The target was a cysteine-rich small domain-containing protein from Methanopyri, and the sequence used may represent one domain of it.

Target sequence: MIPLAEKHFRKLDEENVTEPVGPNEDCDYYPCHYEGQDCTWCFCPLYPCEDESLGEWVKTREGEVWGCADCTMVHDERVAAFLLKRLREIGDGSVLEAVRRIEEDDELRRKLVEEAKRVWRSGQ

The site consisted mostly of loops and strands. It took in the target's N-terminal residues M1 to L4, loop residues between D28 and P48, and the segment from V58 to A69.

The starting design was a helical minibinder of 64 residues: NSESILEILEKYGFELDDEIKEAVKNRDYDALAEIVEIRAKRNGISHSDVIEVQNYIYRLLRKQ

Predicted complex (target, then binder):
């Protein structure tokens, strides 16, 4: 994961965030996607999710990389709450540890993407 | 993957000047990540695009 994402996940652990933080109107970039969005997951904990309903493969001359800048799933408050709980279970209380495990386990990551999508669809 | 990184940066509107080319040649993620963050406002790039471009650079540098 990129250093900025690591710093963000560490901050969620240090502040013992257990509920979605809601809109972060103090952030200079808010709203990144839409007014009223939840900002708990400013960095997606499921990157690279590789689900083409949520993003796309960006092709380059020498290969491809996963892109999902327009995805809003993790900014839904219900999805954000689900991921907070689920990741702390996976990481034995640590979001940062959970994200490290998810990054290295494609099967776990895909499973979590499907679970998150189910939560998201149920609230739409 | 140096060519892929330059291609991505150009796609997002970054001018491929000597600073960028040197950082890519040296495979310097920290320099590239800082350049992307600082120059993003000049290029009209959102924060989510900054994060996405930084992820692209990170993964492309690690593939070698």
């Amino acid at each position: 994961m990129i250093p900025l994402a690591e710093k963000h996940f560490r901050k969620l652990d240090e502040e013992n965030v257990t509920e979605p933080v809601g809109p972060n109107e103090d952030c200079d970039y808010y709203p990144c996607h839409y007014e009223g969005q939840d900002c708990t997951w400013c960095f997606c904990p499921l990157y690279p999710c590789e689900d083409e309903s949520l993003g796309e493969w960006v092709k380059t001359r020498e290969g491809e990389v996963w892109g999902c800048a327009d995805c809003t799933m993790v900014h839904d408050e219900r999805v954000a709450a689900f991921l907070l709980k689920r990741l702390r279970e996976i990481g034995d209380g640590s979001v940062l540890e959970a994200v490290r495990r998810i990054e290295e386990d494609d099967e776990l990551r895909r499973k979590l993407v499907e679970e998150a999508k189910r939560v998201w669809r149920s609230g739409q | 993957n140096s060519e892929s990184i330059l291609e991505i940066l150009e796609k997002y509107g970054f001018e491929l000047d000597d600073e960028i080319k040197e950082a890519v040649k040296n495979r310097d993620y920290d320099a590239l990540a800082e350049i992307v963050e600082i120059r993003a406002k000049r290029n009209g790039i959102s924060h989510s695009d900054v994060i996405e471009v930084q992820n692209y650079i990170y993964r492309l540098l690690r593939k070698q």

All structures and outcomes here came from computation, and no affinity was measured. In each trial, a script made substitutions in the best design so far, called the template. The starting design could not be placed on the target with confidence.

## Trial 1: E7N+H47V

Binder residues E7 in helix 1 and H47 in helix 4 had no assignable contacts. Predicted binding deteriorated after E7N+H47V, and the template was unchanged. The variant also lacked a reliable placement, so contacts could not explain the decline.

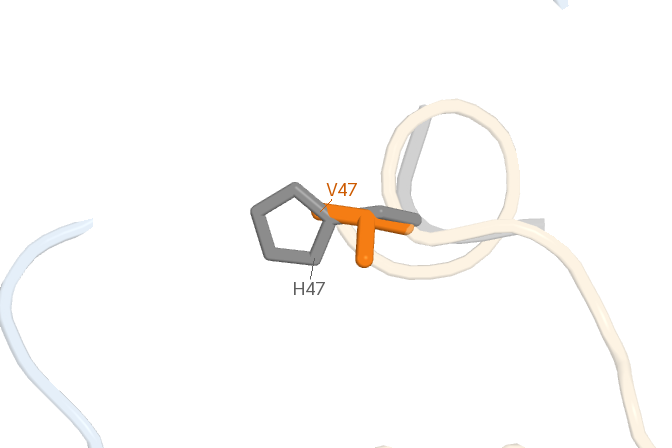
H47V is shown with the old binder laid onto the new pose, the old side chain gray and the new one orange, and no target residue (blue in close-ups) near enough to draw. These views use one predicted model apiece and draw its polar contacts as dashes; some don't hold up in repeat predictions, and the text doesn't count them.

## Trial 2: E3K

E3K reversed a charge in binder helix 1, at a position with no established partners. The mutant was classified computationally as affinity-reducing and was discarded. Its position on the target remained uncertain, leaving the cause unknown.

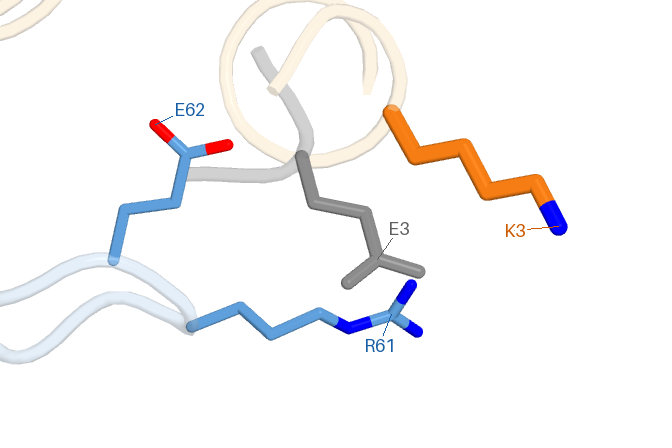
E3K is shown with target R61 and E62.

## Trial 3: S4P

Proline replaced binder S4, another helix 1 residue with undefined contacts. According to the prediction, S4P made the binder worse at holding the target, and it was not kept. No dependable complex emerged to account for the result.

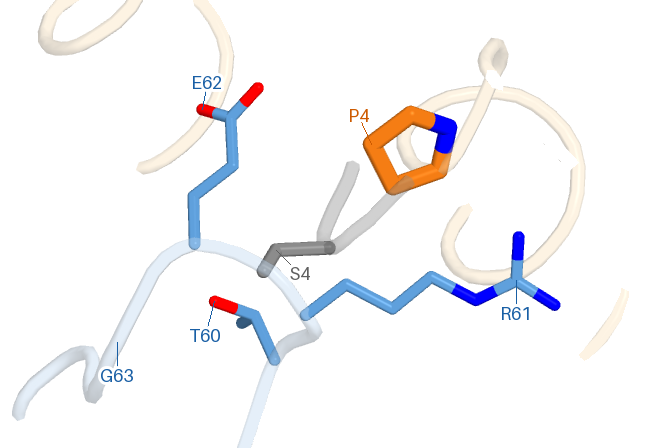
S4P is shown with target T60, R61, E62 and G63.

## Trial 4: K11D+L60N

These substitutions reversed the charge of binder K11 in helix 1 and made L60 in helix 4 polar. Neither residue had known partners. Predicted affinity diminished relative to the template, which was retained. The binding mode was still unresolved, and the two effects could not be separated.

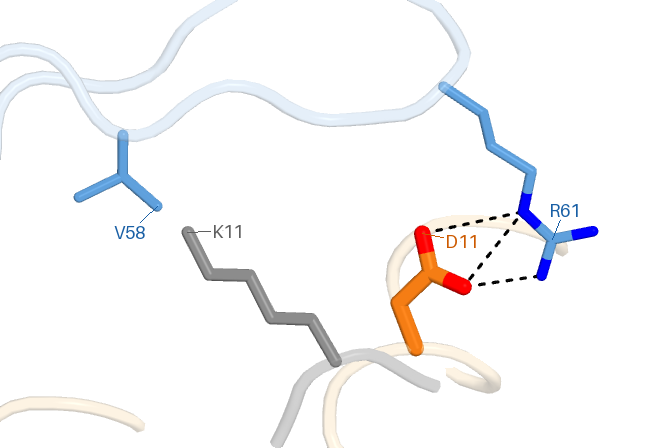
K11D is shown with target V58 and R61.

## Trial 5: S48P

Proline replaced binder S48 in helix 4, whose contacts were likewise undefined. The S48P variant was predicted to bind far better and became the template. The binder now had a well-defined placement, with P48 resting against target C32, H33 and A69. Proline is often well tolerated near the start of a helix, and here its ring may have stiffened the backbone while supplying a compact nonpolar surface.

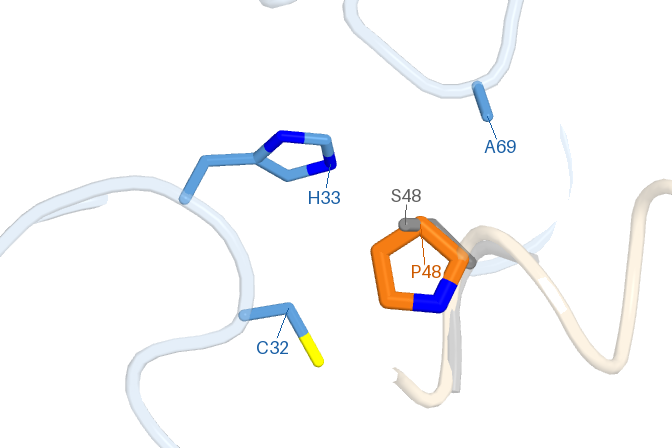
S48P is shown with target C32, H33 and A69.

## Trial 6: E52D

Binder E52 in helix 4 lay against target G67 and A69 and hydrogen-bonded to the backbone of C68 and A69. Predicted binding improved after E52D, which was carried forward. Aspartate preserved these interactions and also packed against target C68. Being one methylene shorter, it probably presented its carboxylate to the backbone at a lower cost in flexibility.

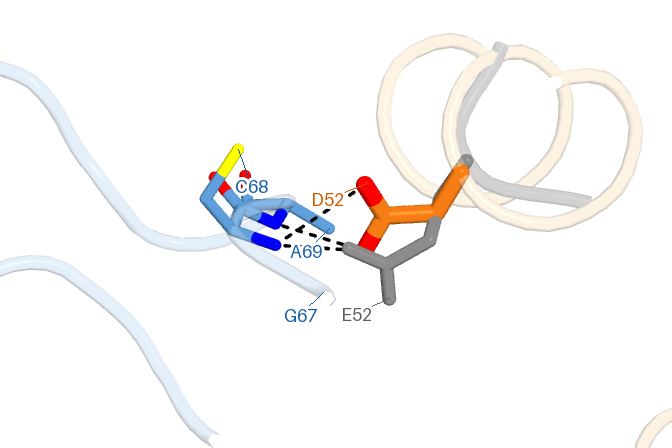
E52D is shown with target G67, C68 and A69.

## Trial 7: N55D

Binder N55 in helix 4 contacted target I2 and Y47. The prediction classed N55D as affinity-reducing, so asparagine stayed. Aspartate touched the same residues. Since the two side chains are similar in shape, the likely cost was placing a charge against a largely nonpolar surface.

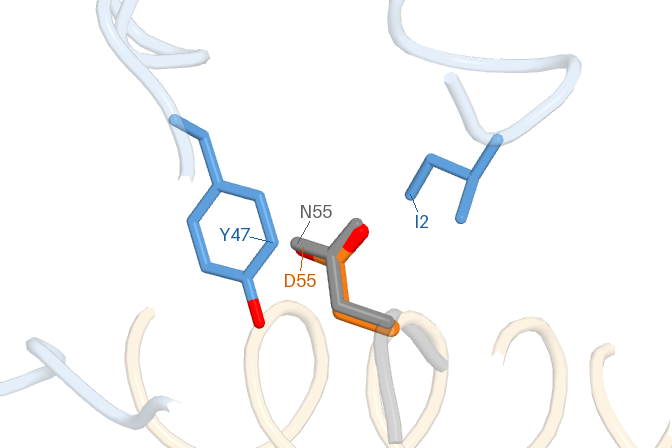
N55D is shown with target I2 and Y47.

## Trial 8: N1Q

N1, in the binder's N-terminal loop, packed against target E62 and hydrogen-bonded to it. As modelled, N1Q left the binder about as good at holding the target, and the template was unchanged. Q1 bonded to target E62 through its own backbone, which may have offset the lost side-chain interactions.

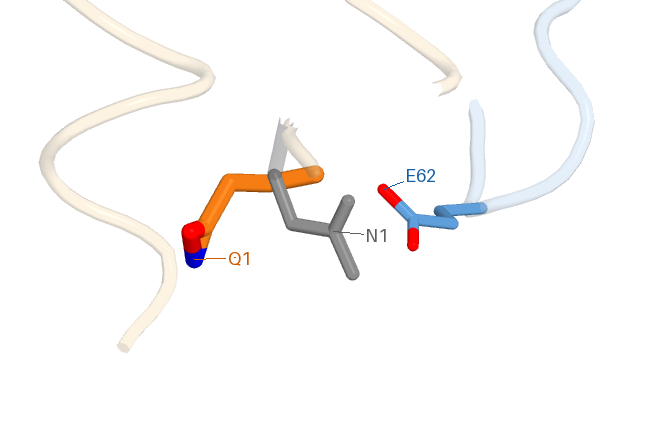
N1Q is shown with target E62.

## Trial 9: D52L

Binder D52 sat against target G67, C68 and A69, bonding to the backbone of the latter two. With D52L, computed affinity fell below that of the template, and aspartate was retained. Leucine touched target V65 and G67, and the binder shifted. Binder H47, Y56 and Y58 gained contacts with target F43, T60 and P3, respectively, while binder N1 lost its interactions with E62 and S4 its packing against T60. The added packing apparently could not replace the hydrogen bonds to the target backbone, which a leucine side chain cannot form.

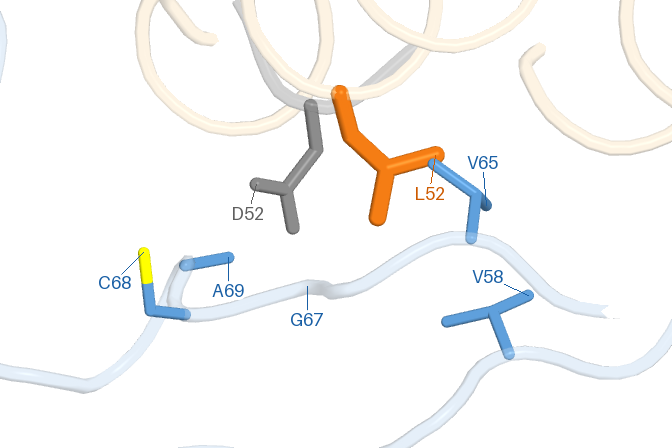
D52L is shown with target V58, V65, G67, C68 and A69.

## Trial 10: Y58N

Binder Y58 in helix 4 lay against target M1 and I2 and hydrogen-bonded to the M1 backbone. The Y58N variant was predicted to bind far worse and was dropped. Asparagine reached only target I2, and binder N55 lost its own contact with that residue. Tyrosine probably suited this position by combining a broad packing surface with a far-reaching hydroxyl.

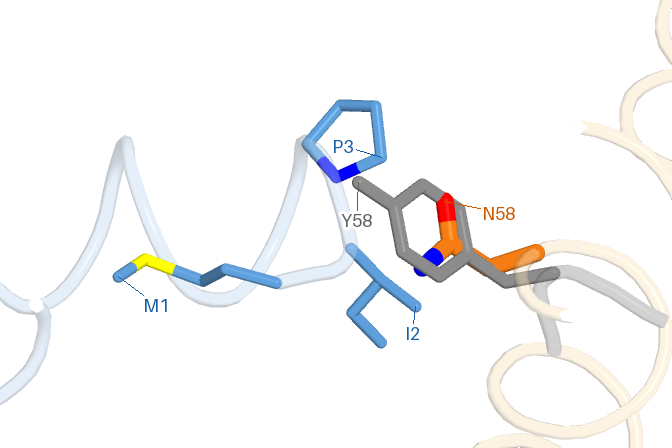
Y58N is shown with target M1, I2 and P3.

## Trial 11: I51Y

Binder I51 in helix 4 packed against target F43. Predicted binding deteriorated sharply after I51Y, and isoleucine was kept. Tyrosine still touched F43. Elsewhere, binder N1 switched to a backbone hydrogen bond with target E62, and binder E3 no longer lay near that like charge. These changes did not explain so large a loss, although the bulky, partly polar side chain may have fitted poorly.

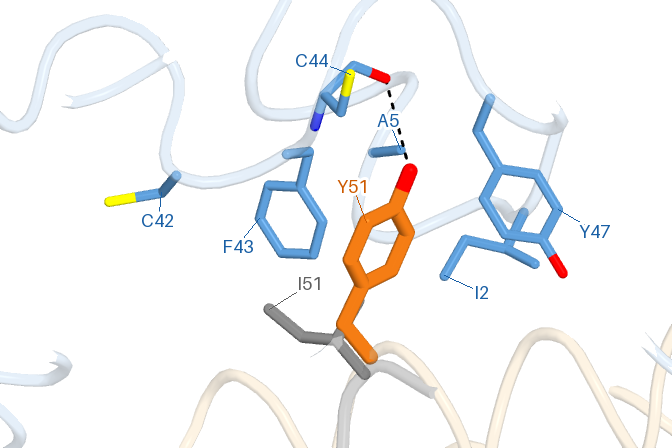
I51Y is shown with target I2, A5, C42, F43, C44 and Y47.

## Trial 12: Y29S

Binder Y29 in helix 3 rested on target I2 and P3. Y29S was predicted to be affinity-reducing and was not adopted. Serine made no persistent target contact. Binder Q54 gained packing against target I2, while binder N1 held target E62 only through a backbone hydrogen bond. Removing the aromatic ring from a nonpolar patch was the likely cause of the decline.

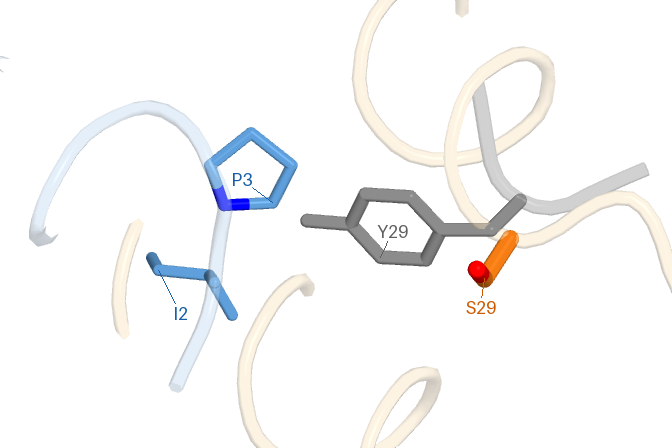
Y29S is shown with target I2 and P3.

## Trial 13: N1S+K63R

Binder N1 touched and hydrogen-bonded to target E62, whereas K63 in helix 4 had no lasting partner. According to the prediction, N1S+K63R made the binder better at holding the target, and both substitutions entered the template. S1 bonded to target E62 through both backbone and side chain, and R63 bonded to the backbone of target E64. Either the small hydroxyl-bearing residue or the long guanidinium-bearing one could have helped, as neither was tested alone.

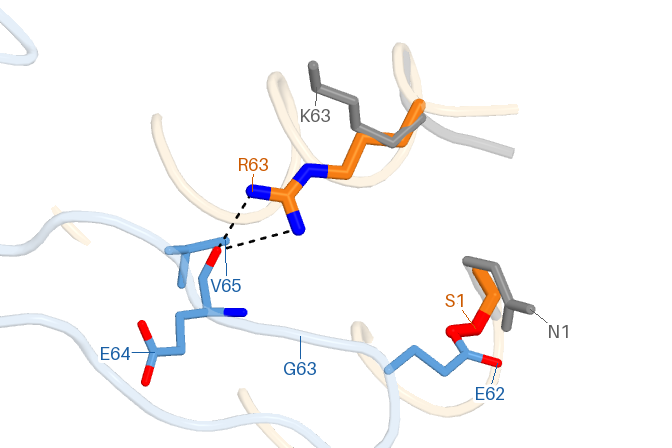
N1S+K63R is shown with target E62, G63, E64 and V65.

## Trial 14: A31R+E37L+Q54L

In binder helix 3, A31 made no consistent target contact and E37 only grazed target L4 and Y29. Binder Q54 in helix 4 lightly brushed target I2 and L4. With A31R+E37L+Q54L, predicted affinity improved over the template, and all three were carried forward. L37 packed against target L4 and L54 against target I2. R31 found no stable partner, and binder K41 lost its packing against target Y29. Matching leucines to an aliphatic patch plausibly helped, but the individual contributions were not isolated.

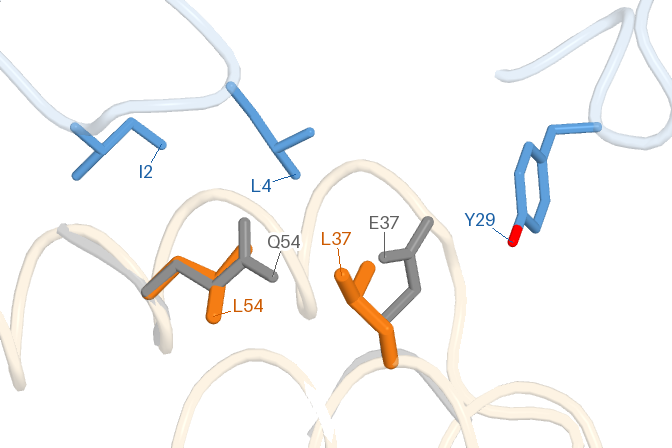
E37L and Q54L are shown with target I2, L4 and Y29.

## Trial 15: I20M+V53A

Neither binder I20 in helix 2 nor V53 in helix 4 steadily touched the target. The I20M+V53A variant was expected from the computation to bind worse and was dropped. The new residues also lacked lasting contacts. Binder E7 gained a salt bridge with target R61, but S4 lost its hydrogen bond and packing with target T60, and L54 lost contact with target I2. Altered packing within the binder may have disturbed the interface indirectly.

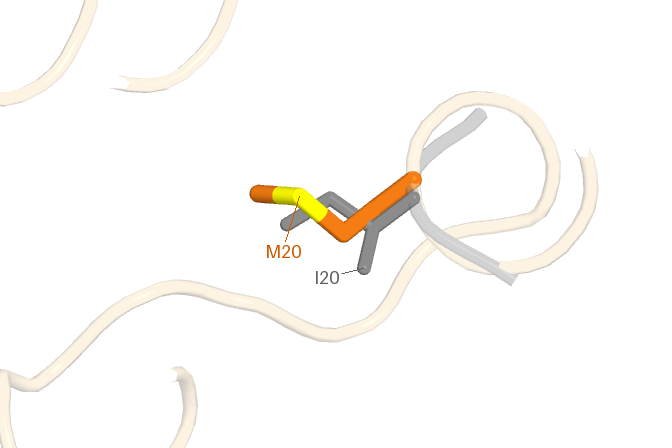
I20M is shown with no target residue close enough to draw.

## Trial 16: K41R

Binder K41 in helix 3 formed a salt bridge with target D28. Predicted binding remained comparable after K41R, and the template kept lysine. Arginine hydrogen-bonded to target Y29 instead, apparently exchanging one polar interaction for another of similar value.

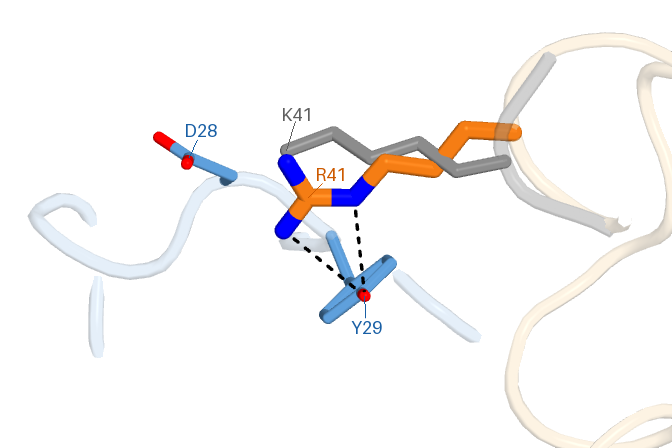
K41R is shown with target D28 and Y29.

## Final design and target preferences

The best design was the template from trial 14, carrying N1S+A31R+E37L+S48P+E52D+Q54L+K63R. It had a confidently modelled interface and was predicted to bind far better than the starting design.

Final sequence: SSESILEILEKYGFELDDEIKEAVKNRDYDRLAEIVLIRAKRNGISHPDVIDVLNYIYRLLRRQ

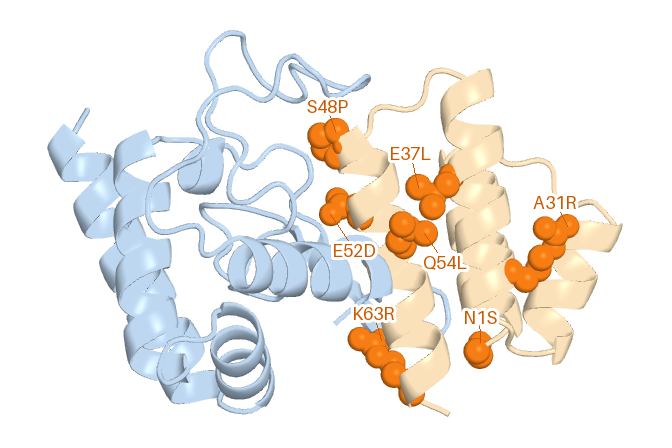
The final complex is shown with the target pale blue, the binder pale orange and side chains that differ from the start as orange spheres.

The predictions favored an interface carried mainly by binder helix 4. Single substitutions supported proline at 48 against target C32, H33 and A69, and a short carboxylate at 52 for the target backbone at C68 and A69. They also supported an aliphatic isoleucine at 51 against target F43, a neutral amide at 55 beside target I2 and Y47, and tyrosines at 58 and, in helix 3, at 29 to cover the target's nonpolar N-terminus.

Leucines at binder positions 37 and 54, facing target L4 and I2, were favored only as part of a combination. The same held for the hydrogen-bonding serine at 1 and arginine at 63, facing target E62 and E64. Binder position 41 accepted either lysine or arginine.

The predictions disfavored a nonpolar replacement at binder position 52, a negative charge at 55, a bulky tyrosine at 51 and small polar residues at 29 or 58. They also disfavored I20M+V53A, even though neither position made steady contact with the target.